# Reading a nanobody interface through its mutants

The target is a DUF2185 domain-containing protein from Mesorhizobium.

Target sequence: MTAGDPDWLFDDPPNMAVFTIHQIIKGEHIVDYVAHDGDDGAWQFLNRTVDFKMADAMLVGLSEMVKLDSSLRELWDLPYGWCAWRDGKDQPWHRAVKEPKEE

Starting nanobody, numbered sequentially along the chain: QGQLVESGGGLVQPGGSLRLSCADAGSISDFLILGWYRQAPGKERELVARIYLYGLIEYADFVKGRFTISRDNAKSTLYLQMNSLKPEDTAMYYCAKKVKESDLITHYYWGQGTRVTVSA

Backbone model:
């Protein structure tokens, strides 16, 4: 048995540190916004209605986010520099390129 | 304001040490990532080291064991201790922070850079 999940779709490893907020981890809000940042490859799993403070931010493993919400597997191919959003838990994901900031 | 000012660069012999500092005139307490990047002439900017929110640290493979990133919250300062310097470490070194802007927009703020030259 390999250490990796044979159904793991992401190029990133399951234990990659990704950003979220405790309101999502606690189940108070769904993930409705995902960013795969182009400048550093970071993943962010957020909710657009939550104006979180930095004290609310959390680092978790990428696989932990997928366990929390299996629909996040749909974003396995979200390219560097793109974001995705949806209007509700069972709504389709929309995607757009997220322009990098100038220096 | 999120202005970052690097210092501590200079000319050093191979095997020598330098300590880079990055002062943040604004607040350094609200960040997702603090980091050091470098860019040699003709090359793309590359990660050297970064501190994530709550203290997770990553180093680029090429600097593992030689450089140490740290911060002093009381002084709002990020450091890079660089030991065992090699000529290939010659580059402009930049401090950067990734912060939450508004809504869900995040942004890197970059300093102006400090030059490190490693030559005999």
């Amino acid at each position: 048995m390999t250490a990796g999940d044979p159904d793991w779709l992401f190029d990133d490893p399951p234990n990659m540190a990704v950003f979220t907020i405790h309101q999502i981890i606690k189940g108070e809000h769904i993930v409705d916004y995902v960013a795969h940042d182009g400048d550093d490859g970071a993943w962010q799993f957020l909710n657009r209605t939550v104006d979180f403070k930095m004290a609310d931010a959390m680092l978790v493993g990428l696989s932990e986010m997928v366990k929390l919400d299996s629909s996040l597997r749909e974003l396995w191919d979200l390219p560097y520099g793109w974001c995705a959003w949806r209007d509700g838990k069972d709504q389709p994901w929309h995607r757009a390129v997220k322009e990098p900031k100038e220096e | 304001q999120g202005q970052l000012v690097e210092s501590g660069g200079g000319l050093v012999q191979p095997g020598g040490s330098l300590r880079l500092s990055c002062a943040d005139a604004g607040s350094i307490s609200d960040f997702l990532i603090l980091g050091w990047y470098r860019q040699a002439p003709g090359k793309e900017r590359e990660l050297v080291a970064r501190i994530y929110l709550y203290g997770l640290i990553e180093y680029a493979d090429f600097v593992k064991g030689r450089f140490t990133i740290s911060r002093d919250n009381a002084k709002s300062t990020l450091y890079l201790q660089m030991n065992s310097l090699k000529p290939e470490d010659t580059a402009m070194y930049y401090c950067a922070k990734k912060v939450k802007e508004s809504d869900l927009i995040t942004h890197y703020y970059w300093g102006q850079g400090t030059r490190v030259t490693v030559s005999a």

All structures and binding effects here are computed rather than measured, so they may be mistaken.

## The CDR3 loop and its neighbours

The first mutant combines T106Y, H107Y and Y108K, and its predicted affinity is about level with the start. In the binder's CDR3, Tyr108 originally rests against the target's Asp39 and Asp40 and hydrogen-bonds to Asp40. The binder now shifts and Tyr107 takes over that job, while Lys108 finds no lasting partner.

Binder Arg50 gains a salt bridge to target Asp40, but position 106 loses its hydrogen bond to target Gln44, and binder Leu56 and Leu104 give up packing. The gains and losses seem to cancel, and the starting design remains the current lead.

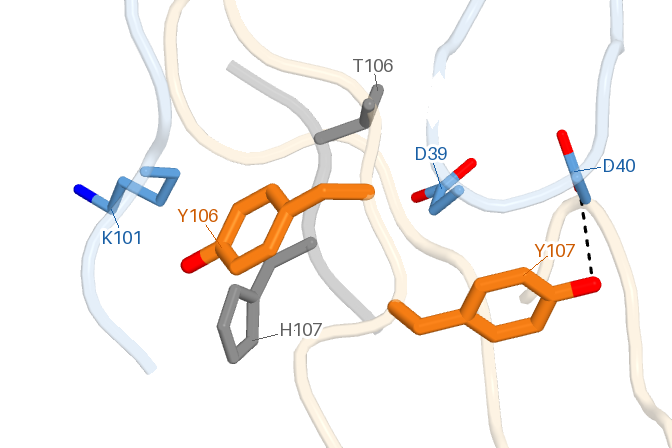
H107Y and T106Y near target Asp39, Asp40 and Lys101, with the old binder laid onto the new pose (old side chains gray, new ones orange, target residues blue). In every panel, a dashed line is a polar contact in that particular model; only those that persist from model to model count as bonds in the text.

When I33L, Y54L and L104F are introduced into the current lead, predicted binding is greatly weakened. In the lead, Ile33 sits against target Phe19, Tyr54 hydrogen-bonds to the backbone of target Ala57, and Leu104 lies against target Tyr33, Leu46 and Arg48. The mutant cannot be placed reliably on the target, so contacts cannot tell us which change does the damage.

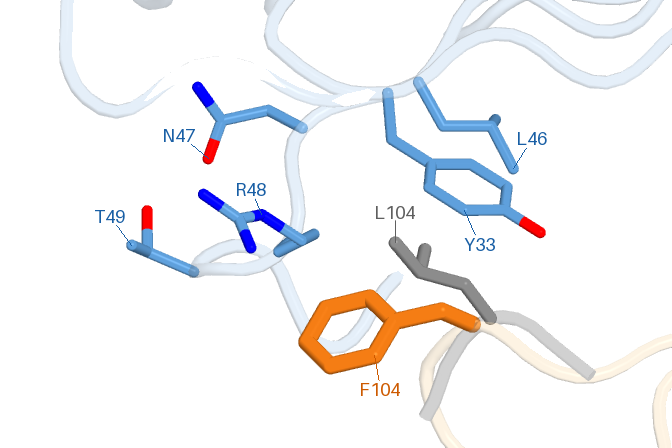
L104F beside target Tyr33, Leu46 and Arg48.

The variant with L53F, K100W and H107K is expected to bind more strongly than the current lead. Binder Lys100 had a salt bridge to target Asp51 and leaned on Phe52. Tryptophan gives up the charge pair to spread across the target's Ile21, Leu46, Phe52, Met54 and Ala57, and it hydrogen-bonds to Gln44. In CDR2, Phe53 keeps leucine's contact with target Ala57 and adds Phe19, Met58 and Leu59. Lys107 loses histidine's contact with target Lys101.

Covering more nonpolar surface with aromatic rings is a plausible source of the gain, though this mutant cannot divide the credit. All three changes carry forward.

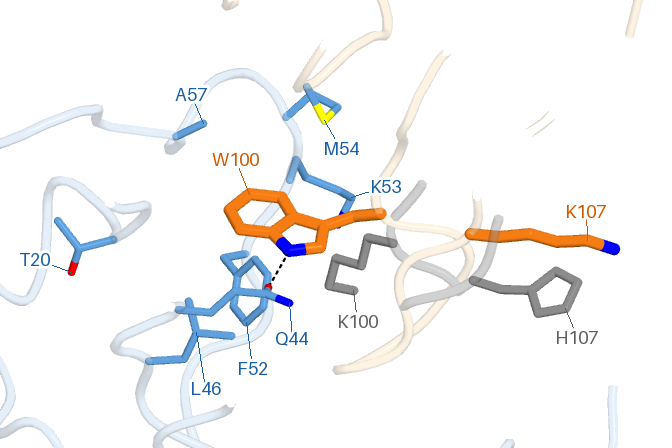
K100W and H107K, with target Gln44, Leu46, Phe52, Met54 and Ala57.

Following D103P, the modelled complex is more stable. Binder Asp103 formed a salt bridge with target Lys101, but it also sat close to the negative charge of target Glu103. Proline instead settles against target Asp51 and Phe52. Relief of charge repulsion, new packing and a stiffer loop could each contribute. Pro103 joins the current lead.

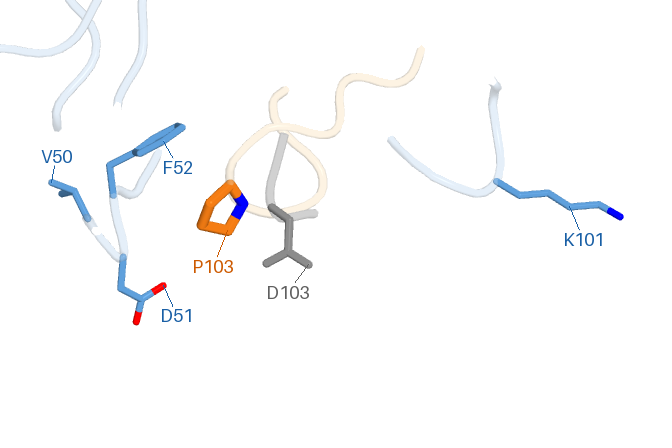
D103P among target Val50, Asp51, Phe52 and Lys101.

## CDR1 beside target Phe19 and Met54

For I33H, predicted affinity is down. The binder's isoleucine lay against target Phe19, and histidine trades that contact for a hydrogen bond to target Asp40. A polar group must shed water to make such a bond, so the exchange probably fails to repay the lost hydrophobic contact. Ile33 stays.

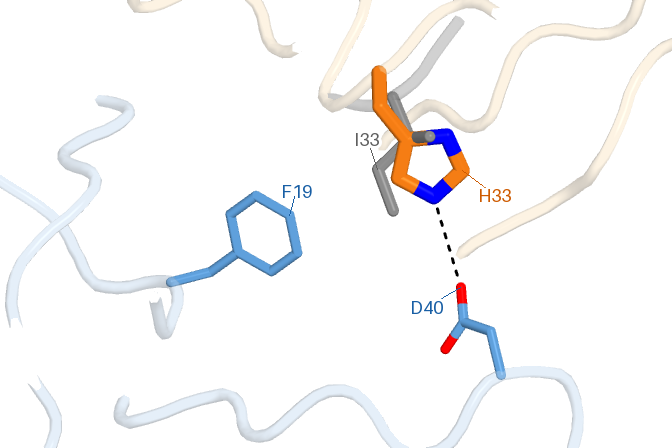
I33H with target Phe19 and Asp40.

When D30F enters the current lead, predicted binding becomes much weaker. Binder Asp30 only grazes target Met54, and although phenylalanine often pairs well with methionine, this mutant has no dependable binding position. So slight an original contact does not explain so large a loss. Asp30 is retained.

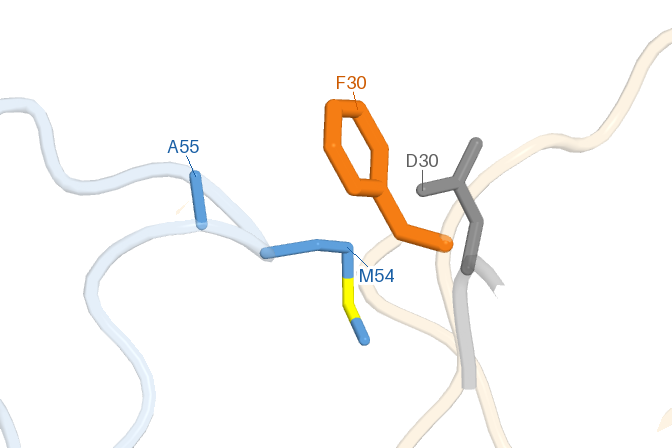
D30F near target Met54 and Ala55, with the variant laid onto the earlier design's pose.

## CDR3 across acidic and hydrophobic surfaces

The variant carrying I105G, K107T and Y108T is expected to bind far more weakly than the current lead. Binder Ile105 and Lys107 have no persistent target partners, whereas Tyr108 engages target Asp39 and Asp40. No convincing arrangement emerges for the mutant. Glycine may make the loop too flexible, but the effects of the three changes cannot be separated here, and none is kept.

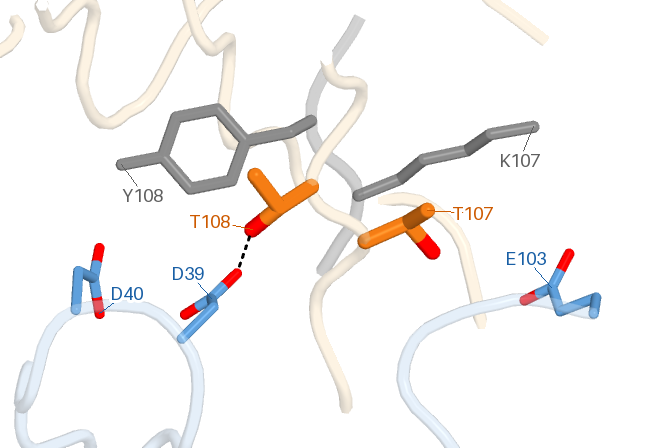
Y108T and K107T with target Asp39, Asp40 and Glu103.

Following I33Y, V99L and W100E, the complex is predicted to be far less stable, and its geometry becomes uncertain. Glutamate puts a charge where the binder's Trp100 covered hydrophobic residues, which is likely to be costly. However, tyrosine also adds bulk beside target Phe19, and leucine replaces a valine that brushed target Met54, so the blame may be shared. The lead is unchanged.

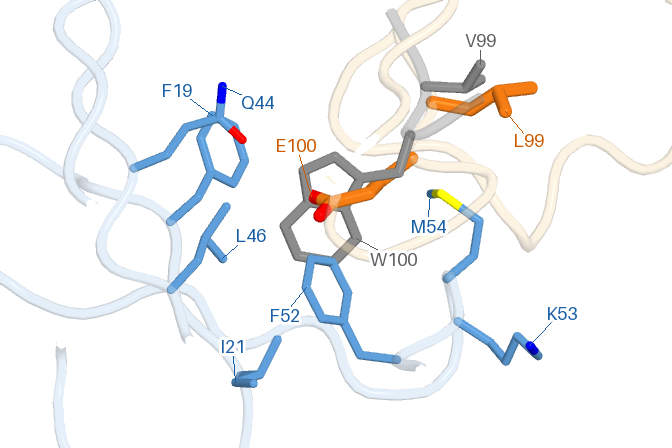
W100E and V99L near target Phe19, Ile21, Leu46, Phe52 and Met54, with the variant laid onto the earlier design's pose.

For W100V alone, predicted affinity is sharply down, and the binder has no reliable placement. Valine is hydrophobic, but it is much too small to span the surface that tryptophan covers, and its side chain cannot hydrogen-bond to target Gln44. Being nonpolar is apparently not enough at this position.

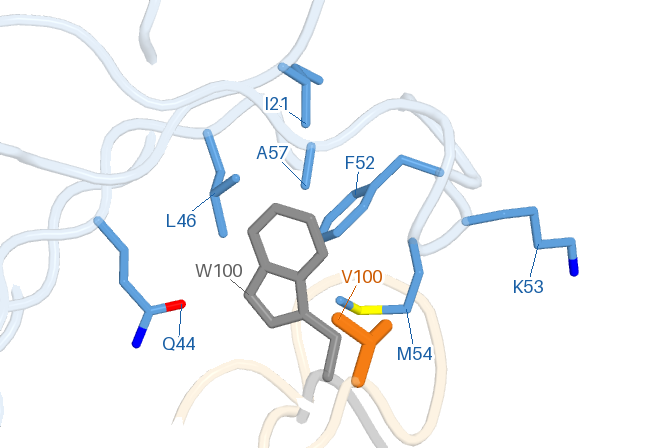
W100V with target Ile21, Gln44, Leu46, Phe52, Met54 and Ala57.

When W100R is introduced instead, modelled binding is weakened. Arginine preserves the hydrogen bond to target Gln44 and the contact with Phe52, but loses Ile21, Leu46, Met54 and Ala57. Elsewhere in the binder, Phe53 and Tyr54 gain contacts while Lys98 and Pro103 lose some, including the Lys98 salt bridge to target Asp39.

Arginine's reach and hydrogen bonding may explain why it costs less than valine, yet it seems a poor substitute for a broad aromatic face. Trp100 stays.

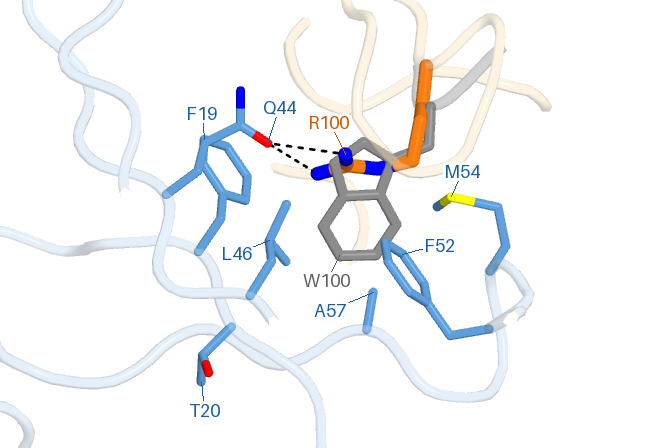
W100R with target Gln44, Leu46, Phe52, Met54 and Ala57.

## The CDR2 and CDR1 edges

The Y54S variant is expected to bind more strongly than the current lead. In that lead, binder Tyr54 rests on target Leu59 and no longer shows the backbone hydrogen bond to target Ala57 seen at the start. Serine merely skims Leu59, so the contacts do not account for the improvement. A small polar residue may simply be easier to accommodate next to binder Phe53. Ser54 carries forward.

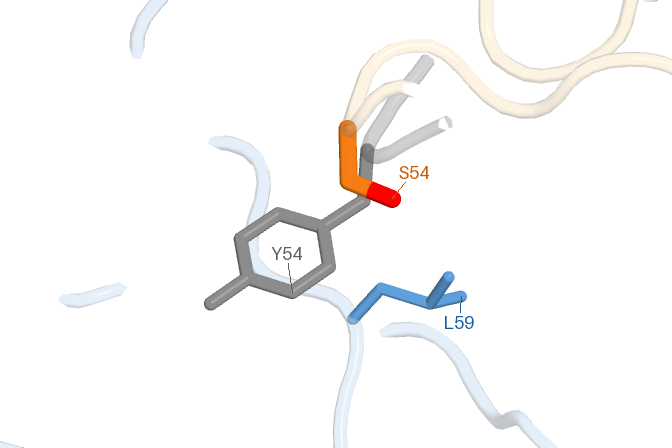
Y54S beside target Leu59.

Following D30N, the modelled complex is about equally stable. Asparagine makes the same glancing contact with target Met54 as aspartate. The two are similar in size and shape, which suggests that the negative charge matters little here. The lead keeps Asp30.

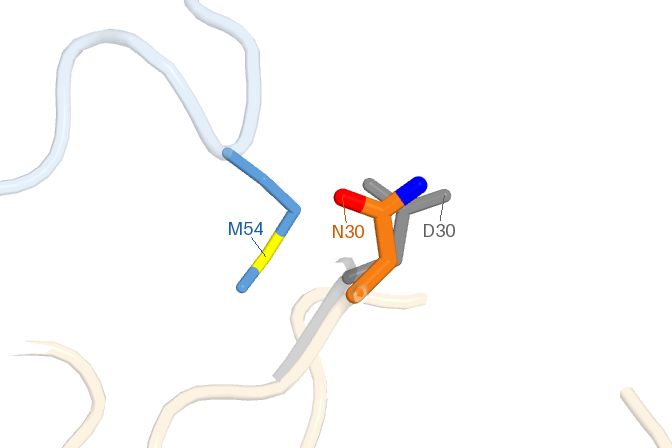
D30N beside target Met54.

## Around target Asp37 and Gln44

For T106Q, predicted affinity drops steeply. Binder Thr106 makes only light contact with target Asp37 and Gln44, while glutamine presses against Gln44 and hydrogen-bonds to it. Those contacts alone would not suggest a loss. Perhaps the longer side chain crowds a target residue that already partners binder Trp100. Thr106 is retained.

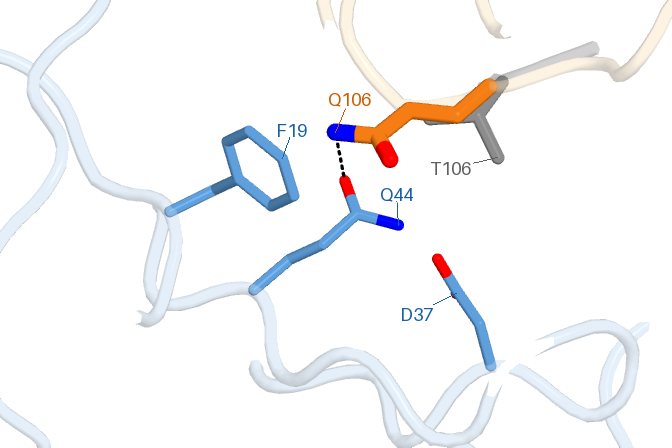
T106Q with target Phe19, Asp37 and Gln44.

When K98R is made in the current lead, computed binding is greatly weakened. Binder Lys98 forms salt bridges with the target's Asp37, Asp39 and Asp40. Arginine still pairs with Asp37 and Asp40 but loses Asp39. Lysine's compact charged tip probably fits this acidic cluster better than arginine's wide, flat one, so conserving the charge does not conserve the interaction. Lys98 stays.

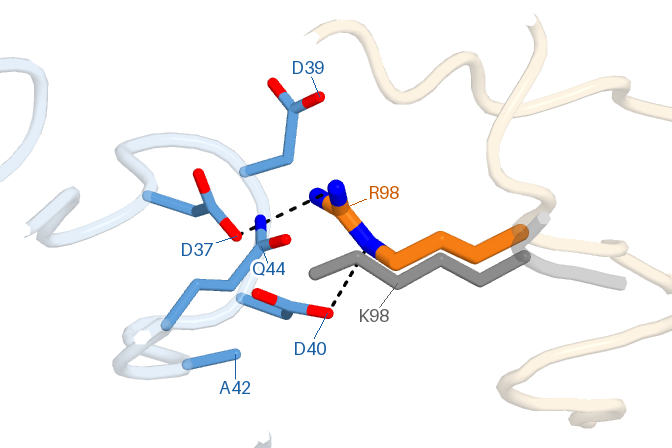
K98R with target Asp37, Asp39 and Asp40.

## Where the three loops meet the target

The variant with D30M, F31I and F53I is expected to bind far more weakly than the current lead. Binder Met30 gains packing against target Met54, but binder residues 31 and 32 lose touch with it. Ile53 only brushes target Phe19, where phenylalanine covered Phe19, Ala57, Met58 and Leu59. Losing that ring is a likely contributor, although the CDR1 changes could matter too. The mutant is set aside.

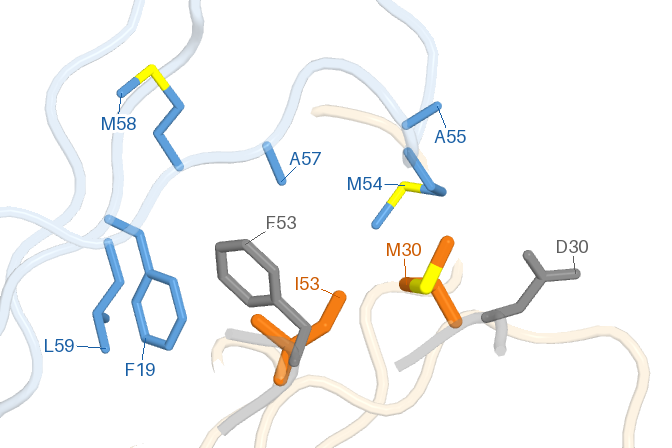
F53I and D30M with target Phe19, Met54, Ala57, Met58 and Leu59.

Following I28L, D30N and Y108T, the complex is predicted to be about as stable as before. Binder position 28 still has no lasting target contact, and Asn30 grazes target Met54. Thr108 replaces tyrosine's packing and its hydrogen bond to target Asp40 with a hydrogen bond to Asp39, while binder Thr106 gains one to target Gln44.

Tyrosine at 108 therefore looks replaceable, and the earlier loss with I105G, K107T and Y108T probably did not come from Y108T alone. The lead stays as it is.

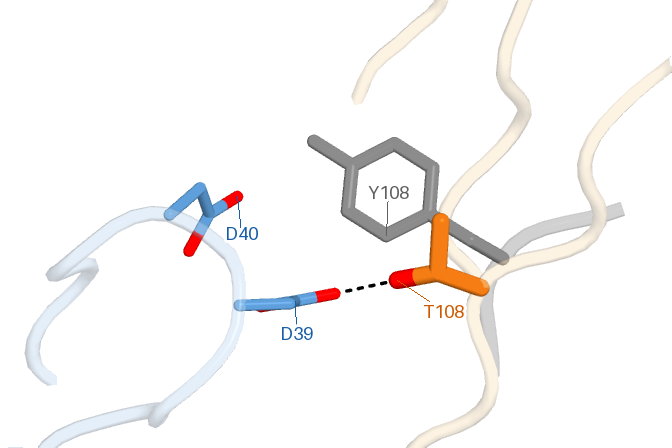
Y108T beside target Asp39 and Asp40.

## The whole interface

The best design of the series carries L53F, Y54S, K100W, D103P and H107K. It is predicted to bind far better than the start, and its interface is modelled with confidence.

Final sequence: QGQLVESGGGLVQPGGSLRLSCADAGSISDFLILGWYRQAPGKERELVARIYFSGLIEYADFVKGRFTISRDNAKSTLYLQMNSLKPEDTAMYYCAKKVWESPLITKYYWGQGTRVTVSA

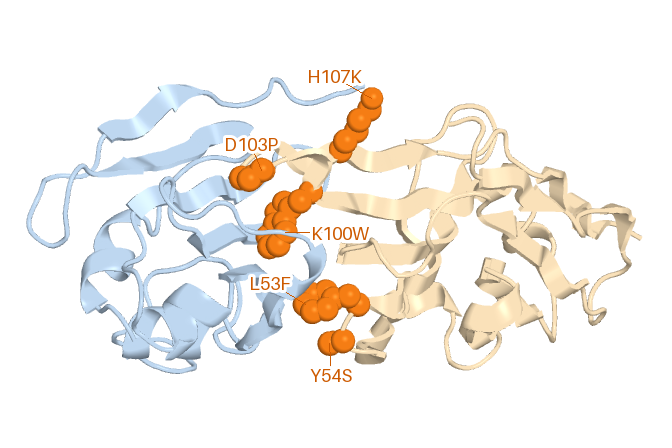
The final complex, with the target pale blue, the binder pale orange and the side chains that differ from the start as orange spheres.

The predictions favor a binder that covers this target's hydrophobic surface with aromatic rings. Tryptophan at 100 has the clearest support, spanning the patch around target Leu46, Phe52 and Met54 while hydrogen-bonding to Gln44. Phenylalanine at 53 covers target Phe19 and Ala57 through Leu59, though it is never changed alone. The binder's Leu32, Ile33, Tyr52, Leu56 and Leu104 supply the surrounding packing, and proline is preferred to aspartate at 103.

At the target's cluster of Asp37, Asp39 and Asp40, the predictions favor lysine at binder position 98, with some freedom in the hydrogen-bonding residue at 108. They also favor modest polar side chains at the lighter contacts: serine at 54, threonine at 106, and aspartate or asparagine at 30. The changes they argue against are valine or arginine at 100, arginine at 98, histidine at 33, phenylalanine at 30 and glutamine at 106. On this surface, an added hydrogen bond or a conserved charge appears to count for less than a side chain that fits.